Researcher: Which surface of the target, aspartate 1-decarboxylase, does this nanobody cover?

Modeller: A patch of strands and loops with a little helix, mixing charged and hydrophobic side chains. All structures and outcomes here are computed, not measured.

Researcher: The target sequence is: MQRIMLRAKLHRVTVTQADLNYEGSCGIDQDLLDAADMKEFEKIELYNVNNGERFSTYIIKGERGSGEISLNGAAARRAHLGDQLIICTYAPMSDEEIAAYKPKVILVNEKNGIKEIKKF

The starting nanobody is: QVQLQESGGGLVQPGGSLRLSCAASGFTLSKYFMSWVRQAPGEGREWVSDIHGPGMLTFYADSVKGRFTIARDNVKNTLYLLMDSLKSDDTAVYYCAREYVVYSDENVYEYWGQGTQVTVSS

This is the structural model for those sequences.
Amino acid sequence: MQRIMLRAKLHRVTVTQADLNYEGSCGIDQDLLDAADMKEFEKIELYNVNNGERFSTYIIKGERGSGEISLNGAAARRAHLGDQLIICTYAPMSDEEIAAYKPKVILVNEKNGIKEIKKF
Amino acid sequence: QVQLQESGGGLVQPGGSLRLSCAASGFTLSKYFMSWVRQAPGEGREWVSDIHGPGMLTFYADSVKGRFTIARDNVKNTLYLLMDSLKSDDTAVYYCAREYVVYSDENVYEYWGQGTQVTVSS
């Protein structure tokens, strides 16, 4: 039996770009992707702290060190520049995997610089 | 090749205005936190302002809030600093810089321009 578990979370990242004219995706600074072990094209769930919107999309790699959190296409309708998002990824895990597993939570400053990496 | 070239500095009287420009090449300016940083004679470098993205995510040092406006033109890939109500304390060399985002009380900059002199004197 597999359970869908929180695998990683980017906590309260700041939206740096919203562009309705591009295909839907979420650009994420590669430093954040590496810290959370997230991959380009991985599905993510996004929760907008400022307005309560919940939506999903896929990751596109952002430039390393840029602080980029960009929303493109339809996702840009779900947030304004400067909004804070919680970005989660989930994975199916067996009971054996769950026993050895701890989710990663990445805490950031206002420019999306990594403040702390929590493992539980 | 990343290049940053500032212009628009000069001599101005107290209360006057200037617009600084920074032409960027080798990268898309809007994808990064871009900064204006200044250095007065005999002083260390002082952060002035940041901007990121097309939507004007902007930050200002307390010493310049309400007087300076950071802006950019994405078509020209050019950063601006609009300076109003200039004071003698604003006399400095002004640099355009591209930030590398880290968690720190001090900003980290990957690339710098050569600077442009602003002199405010009566």
């Amino acid at each position: 039996m597999q359970r869908i578990m929180l695998r990683a979370k980017l906590h309260r990242v700041t939206v740096t770009q919203a562009d309705l004219n591009y295909e839907g995706s979420c650009g994420i600074d590669q430093d954040l992707l590496d810290a959370a072990d997230m991959k380009e094209f991985e599905k993510i769930e996004l929760y907008n702290v400022n307005n309560g919107e919940r939506f999903s999309t896929y990751i596109i790699k952002g430039e390393r060190g840029s602080g980029e959190i960009s929303l493109n296409g339809a996702a840009a309708r779900r947030a304004h520049l400067g909004d804070q998002l919680i970005i989660c990824t989930y994975a199916p895990m067996s009971d054996e995997e769950i026993a050895a597993y701890k989710p990663k939570v990445i805490l950031v400053n206002e420019k999306n610089g990594i403040k702390e990496i929590k493992k539980f | 090749q990343v290049q940053l070239q500032e212009s628009g500095g000069g001599l101005v009287q107290p209360g006057g205005s200037l617009r600084l420009s920074c032409a960027a090449s080798g990268f898309t300016l809007s994808k990064y936190f871009m900064s204006w940083v200044r250095q007065a004679p005999g002083e260390g470098r002082e952060w002035v302002s940041d901007i990121h993205g097309p939507g004007m995510l902007t930050f200002y040092a307390d010493s310049v809030k309400g007087r300076f406006t950071i802006a950019r033109d994405n078509v020209k890939n050019t950063l601006y600093l609009l300076m109003d109500s200039l004071k003698s304390d604003d006399t400095a060399v002004y640099y355009c810089a591209r930030e590398y985002v880290v968690y720190s009380d001090e900003n980290v900059y990957e690339y710098w321009g050569q600077g442009t002199q602003v002199t405010v004197s009566s």

Numbering runs sequentially along each chain, without an antibody scheme. What does E99Q/Y100W do in CDR3?

Modeller: Binder Glu99 forms a salt bridge with target Lys111, while Tyr100 hydrogen-bonds to target Asp31 and rests against Arg64 and Gly65. Predicted affinity falls sharply, and the parent sequence stays. No reliable pose emerges. Losing the charge or the hydroxyl could be responsible, but the changes cannot be separated.

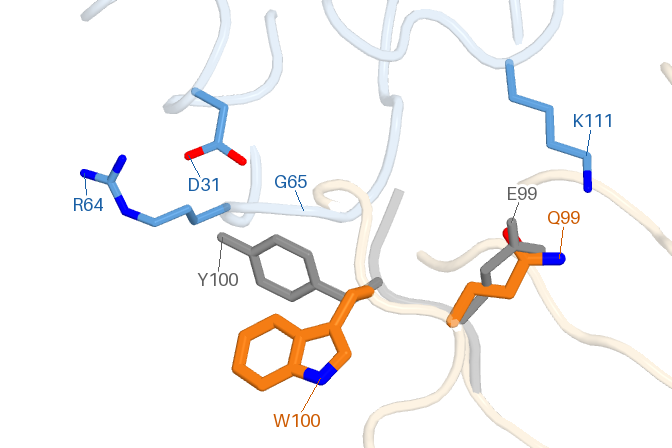
E99Q/Y100W laid onto the parent sequence's pose, with old side chains gray, new ones orange, and target Asp31, Arg64, Gly65 and Lys111 blue. Here and below, any dashes link polar atoms that lie close in one sampled model; the text counts only contacts that most of the models share.

Researcher: What about F59Y/V102R?

Modeller: Phe59 in CDR2 grazes target Glu110, and Val102 in CDR3 grazes target Asn109 and Gly113. This candidate outperforms in silico and becomes the parent sequence. Tyr59 remains peripheral, but Arg102 lies against target Asp31, and both it and binder Ser104 gain backbone hydrogen bonds to target Ile114. That pairing may outweigh the contacts lost by binder Tyr103 and Asn107, though neither change is isolated.

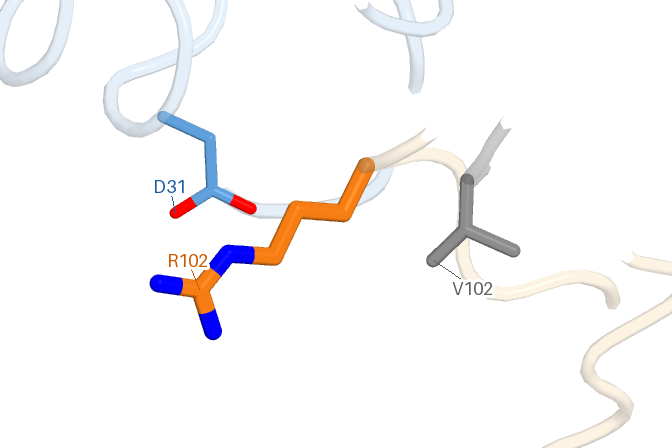
V102R beside target Asp31.

Researcher: And R102P?

Modeller: Arg102 holds that Asp31 contact and the backbone bond to target Ile114. Proline is predicted to be strongly deleterious, so arginine stays. The binder cannot be placed with confidence, plausibly because proline lacks an amide hydrogen and constrains the loop.

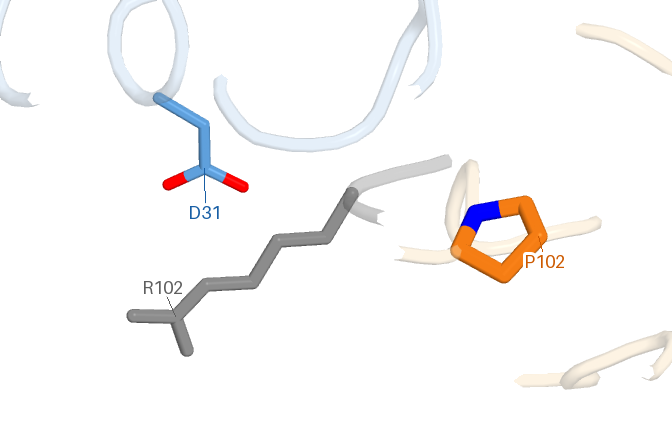
R102P beside target Asp31.

Researcher: How does V101L fare?

Modeller: Val101 in CDR3 bonds backbone to backbone with target Gly65 and nestles against Ser66, Gly67 and Lys111. The candidate is expected to be a weaker binder and is dropped. Leucine keeps the bond and Lys111 but loses Ser66 and Gly67, suggesting that a longer side chain fits this loop poorly.

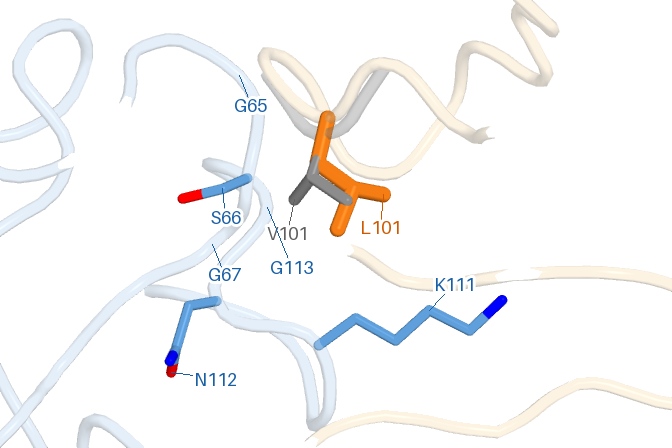
V101L with target Gly65, Ser66, Gly67 and Lys111.

Researcher: What happens with S104A?

Modeller: Ser104 in CDR3 touches target Asn109 and Lys115, and bonds to the Ile114 backbone through both its own backbone and its hydroxyl. Predicted affinity rises, and alanine is carried forward. Only the hydroxyl's bond disappears, so perhaps it does not repay the cost of taking that polar group out of water.

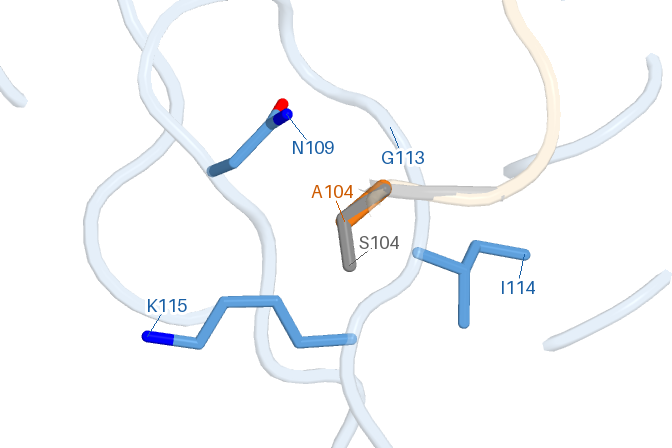
S104A with target Asn109, Ile114 and Lys115.

Researcher: And its neighbour, with Y103W?

Modeller: Tyr103 leans on target Ile114. The change is predicted to be neutral, so the parent sequence keeps tyrosine. Tryptophan makes the same contact, and either ring apparently covers that hydrophobic side chain adequately.

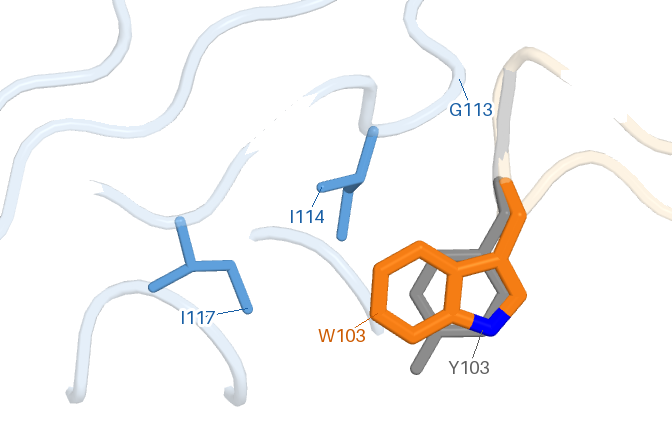
Y103W with target Gly113, Ile114 and Ile117.

Researcher: What about Y103V?

Modeller: This replaces the same ring on target Ile114, and it is computed to be highly unfavorable. Valine only brushes target Gly113 and Ile114, while binder His52 shifts from target Thr16 to Lys111. Valine is probably too short, and tyrosine stays.

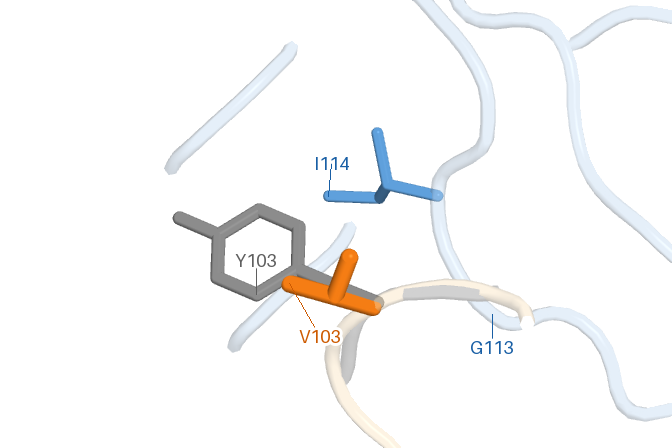
Y103V with target Gly113 and Ile114.

Researcher: How does A104Y compare?

Modeller: Ala104 sits against target Asn109 and Lys115, with its backbone bonded to Ile114. The candidate underperforms badly in silico and is set aside. Tyrosine loses that bond and merely skims target Ile114 and Lys115, as though its bulk holds the backbones apart.

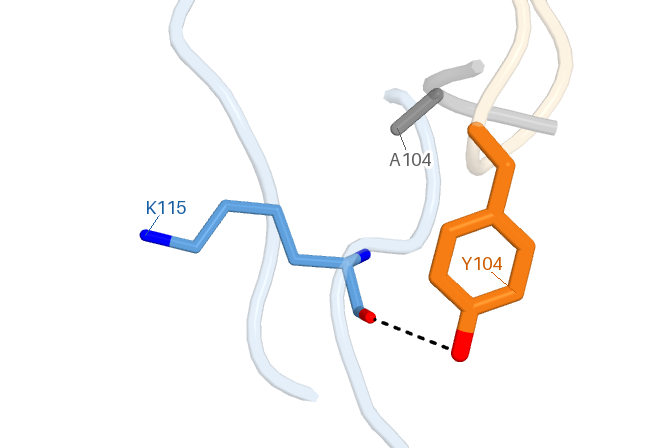
A104Y near target Lys115, with the old binder laid onto the new pose.

Researcher: What does V101L do now that Ala104 is present?

Modeller: Val101 still contacts target Gly65, Ser66, Gly67 and Lys111. Predicted affinity falls again, so valine remains. Leucine loses only Ser66 this time, which still suggests a poorer match in shape.

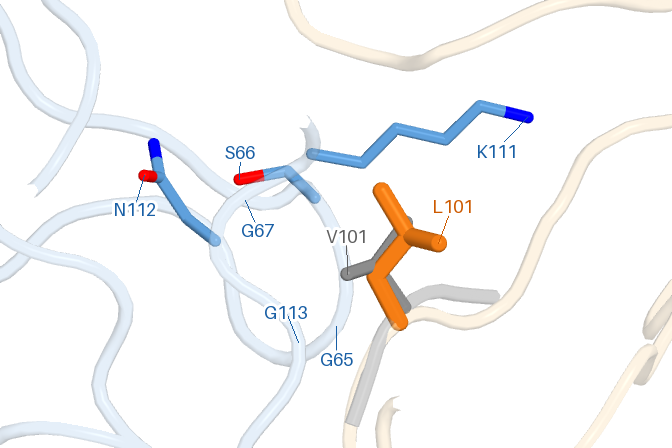
V101L with target Gly65, Ser66, Gly67 and Lys111.

Researcher: And L57V/V101T?

Modeller: Leu57 in CDR2 lightly touches target Thr14, Val15 and Gly82, and Val101 sits as before. The pair is predicted to be severely deleterious and is not kept. Val57 has no lasting contact, and Thr101 retains target Gly65 and Lys111 but loses Ser66 and Gly67. Threonine resembles valine in shape, so polarity may hurt, although the shorter residue at 57 could contribute.

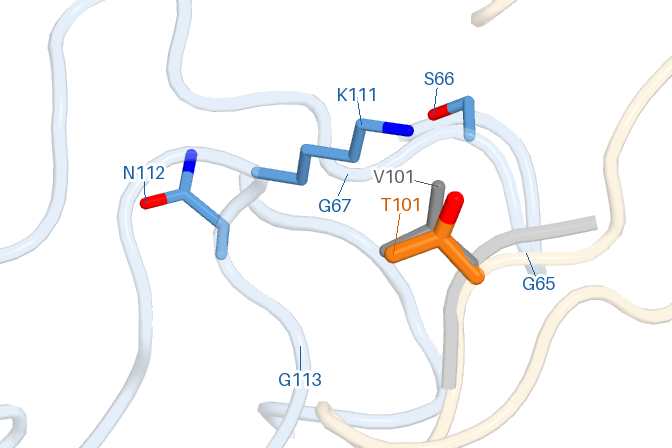
V101T with target Gly65, Ser66, Gly67 and Lys111.

Researcher: What comes of K31R/R102V?

Modeller: Lys31 in CDR1 grazes target Glu63 and Ser66, while Arg102 engages target Asp31 and Ile114. This candidate is expected to be a weaker binder, so the parent sequence stands. Arg31 gains salt bridges to target Glu63 and Glu68. Val102 keeps the backbone bond but loses Asp31, and binder Val101 leaves target Lys111. The new bridges seemingly fail to compensate.

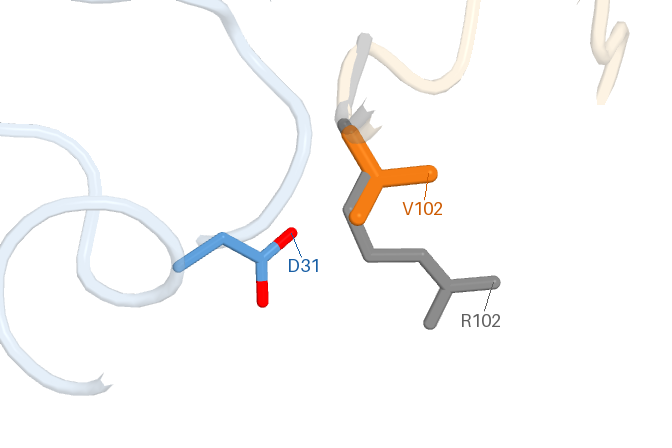
R102V beside target Asp31.

Researcher: How about Y100E/A104Q?

Modeller: Tyr100 meets target Asp31, Arg64 and Gly65, and Ala104 meets target Asn109, Ile114 and Lys115. Predicted affinity falls steeply, and neither change is kept. There is no dependable pose to inspect. Glutamate might repel Asp31, and glutamine might crowd alanine's site.

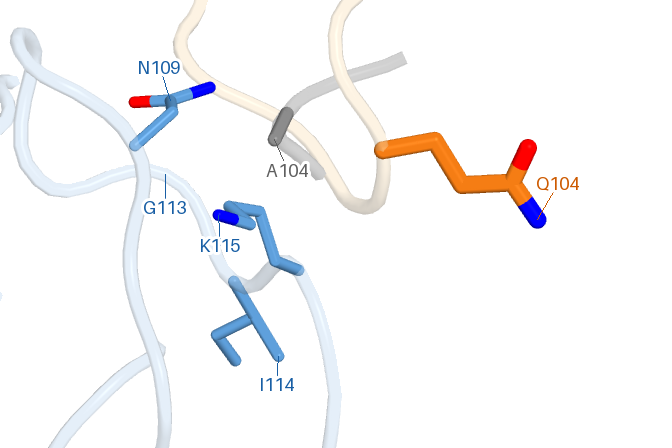
A104Q with target Asn109, Ile114 and Lys115.

Researcher: And L57H/Y100V?

Modeller: Leu57 skims target Thr14, Val15 and Gly82, while Tyr100 bonds to target Asp31 and covers Arg64 and Gly65. The pair is computed to be unfavorable and is dropped. His57 finds no steady partner, Val100 hardly reaches target Gly65, and Val101 loses target Gly67. Binder Arg102 gains a salt bridge to Asp31, apparently too little to offset the losses, which could stem from either change.

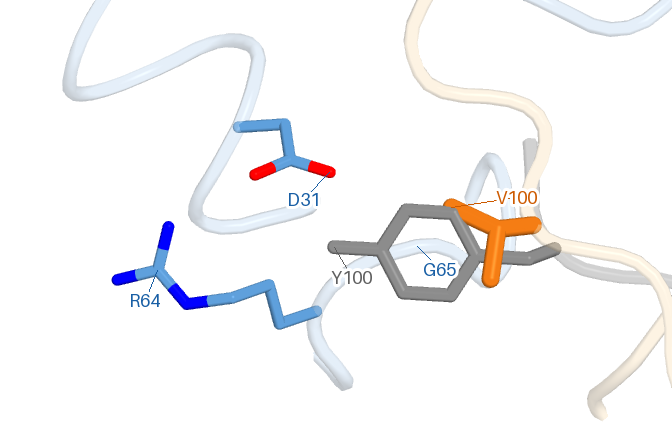
Y100V with target Asp31, Arg64 and Gly65.

Researcher: What does Y32F do?

Modeller: Tyr32 in CDR1 hydrogen-bonds to target Glu63 and rests on it and Ser66. Predicted affinity is about unchanged, and tyrosine stays. Phenylalanine keeps the ring contacts without the bond, while binder Val101 loses target Ser66. The hydroxyl seems to add little.

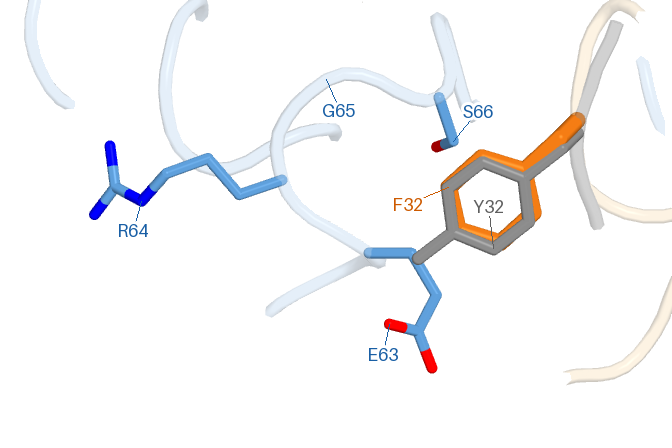
Y32F with target Glu63 and Ser66.

Researcher: How does P54G/Y103W fare?

Modeller: Pro54 in CDR2 lies against target Leu81, and Tyr103 against target Ile114. The pair is predicted to be beneficial and is carried forward. Trp103 keeps its contact, and Gly54 just brushes target Thr16 and Gln17. Binder Gly55 gains a backbone bond to Thr16, and binder Phe33 and Leu57 reach target Gly67 and Thr14 respectively, though Val101 loses target Ser66 and Lys111. Since Y103W alone is computed to be neutral, glycine probably helps by letting CDR2 settle, perhaps in concert with tryptophan.

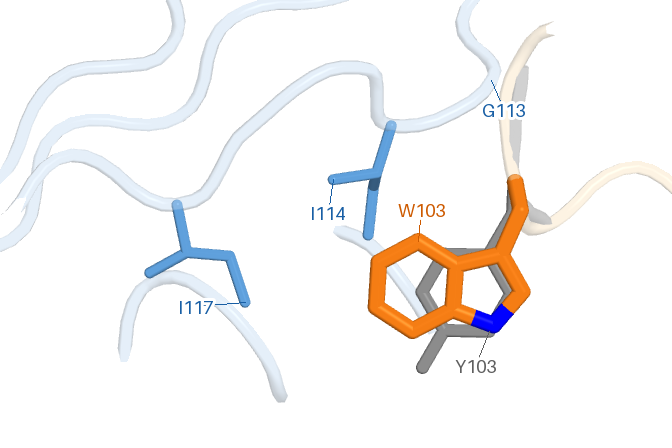
Y103W with target Gly113, Ile114 and Ile117.

Researcher: Which candidate is best overall?

Modeller: The one carrying P54G/F59Y/V102R/Y103W/S104A. It is expected to be a much stronger binder than the start, with a confidently modelled interface. Its sequence is: QVQLQESGGGLVQPGGSLRLSCAASGFTLSKYFMSWVRQAPGEGREWVSDIHGGGMLTYYADSVKGRFTIARDNVKNTLYLLMDSLKSDDTAVYYCAREYVRWADENVYEYWGQGTQVTVSS

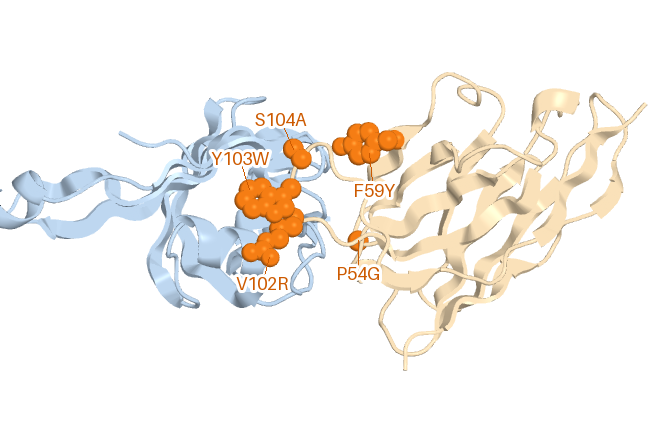
The whole final complex, with the target pale blue, the binder pale orange, and side chains that differ from the start as orange spheres.

Researcher: What does this target want from a binder?

Modeller: The predictions favor a CDR3 whose backbone pairs with target Gly65 and Ile114. On the binder, that goes with tyrosine at 100 and arginine at 102 facing target Asp31, compact valine at 101, an aromatic ring at 103, and small alanine at 104.

Around that core, the models place binder Asp50 and Glu99 in salt bridges with target Lys111, though neither is changed alone. They accept tyrosine or phenylalanine at binder position 32 and favor glycine at 54, with CDR2 bonded to target Thr16. They argue against proline at 102, leucine at 101, valine at 103 and bulk at 104, and, less certainly, against replacing Tyr100 or making 101 polar.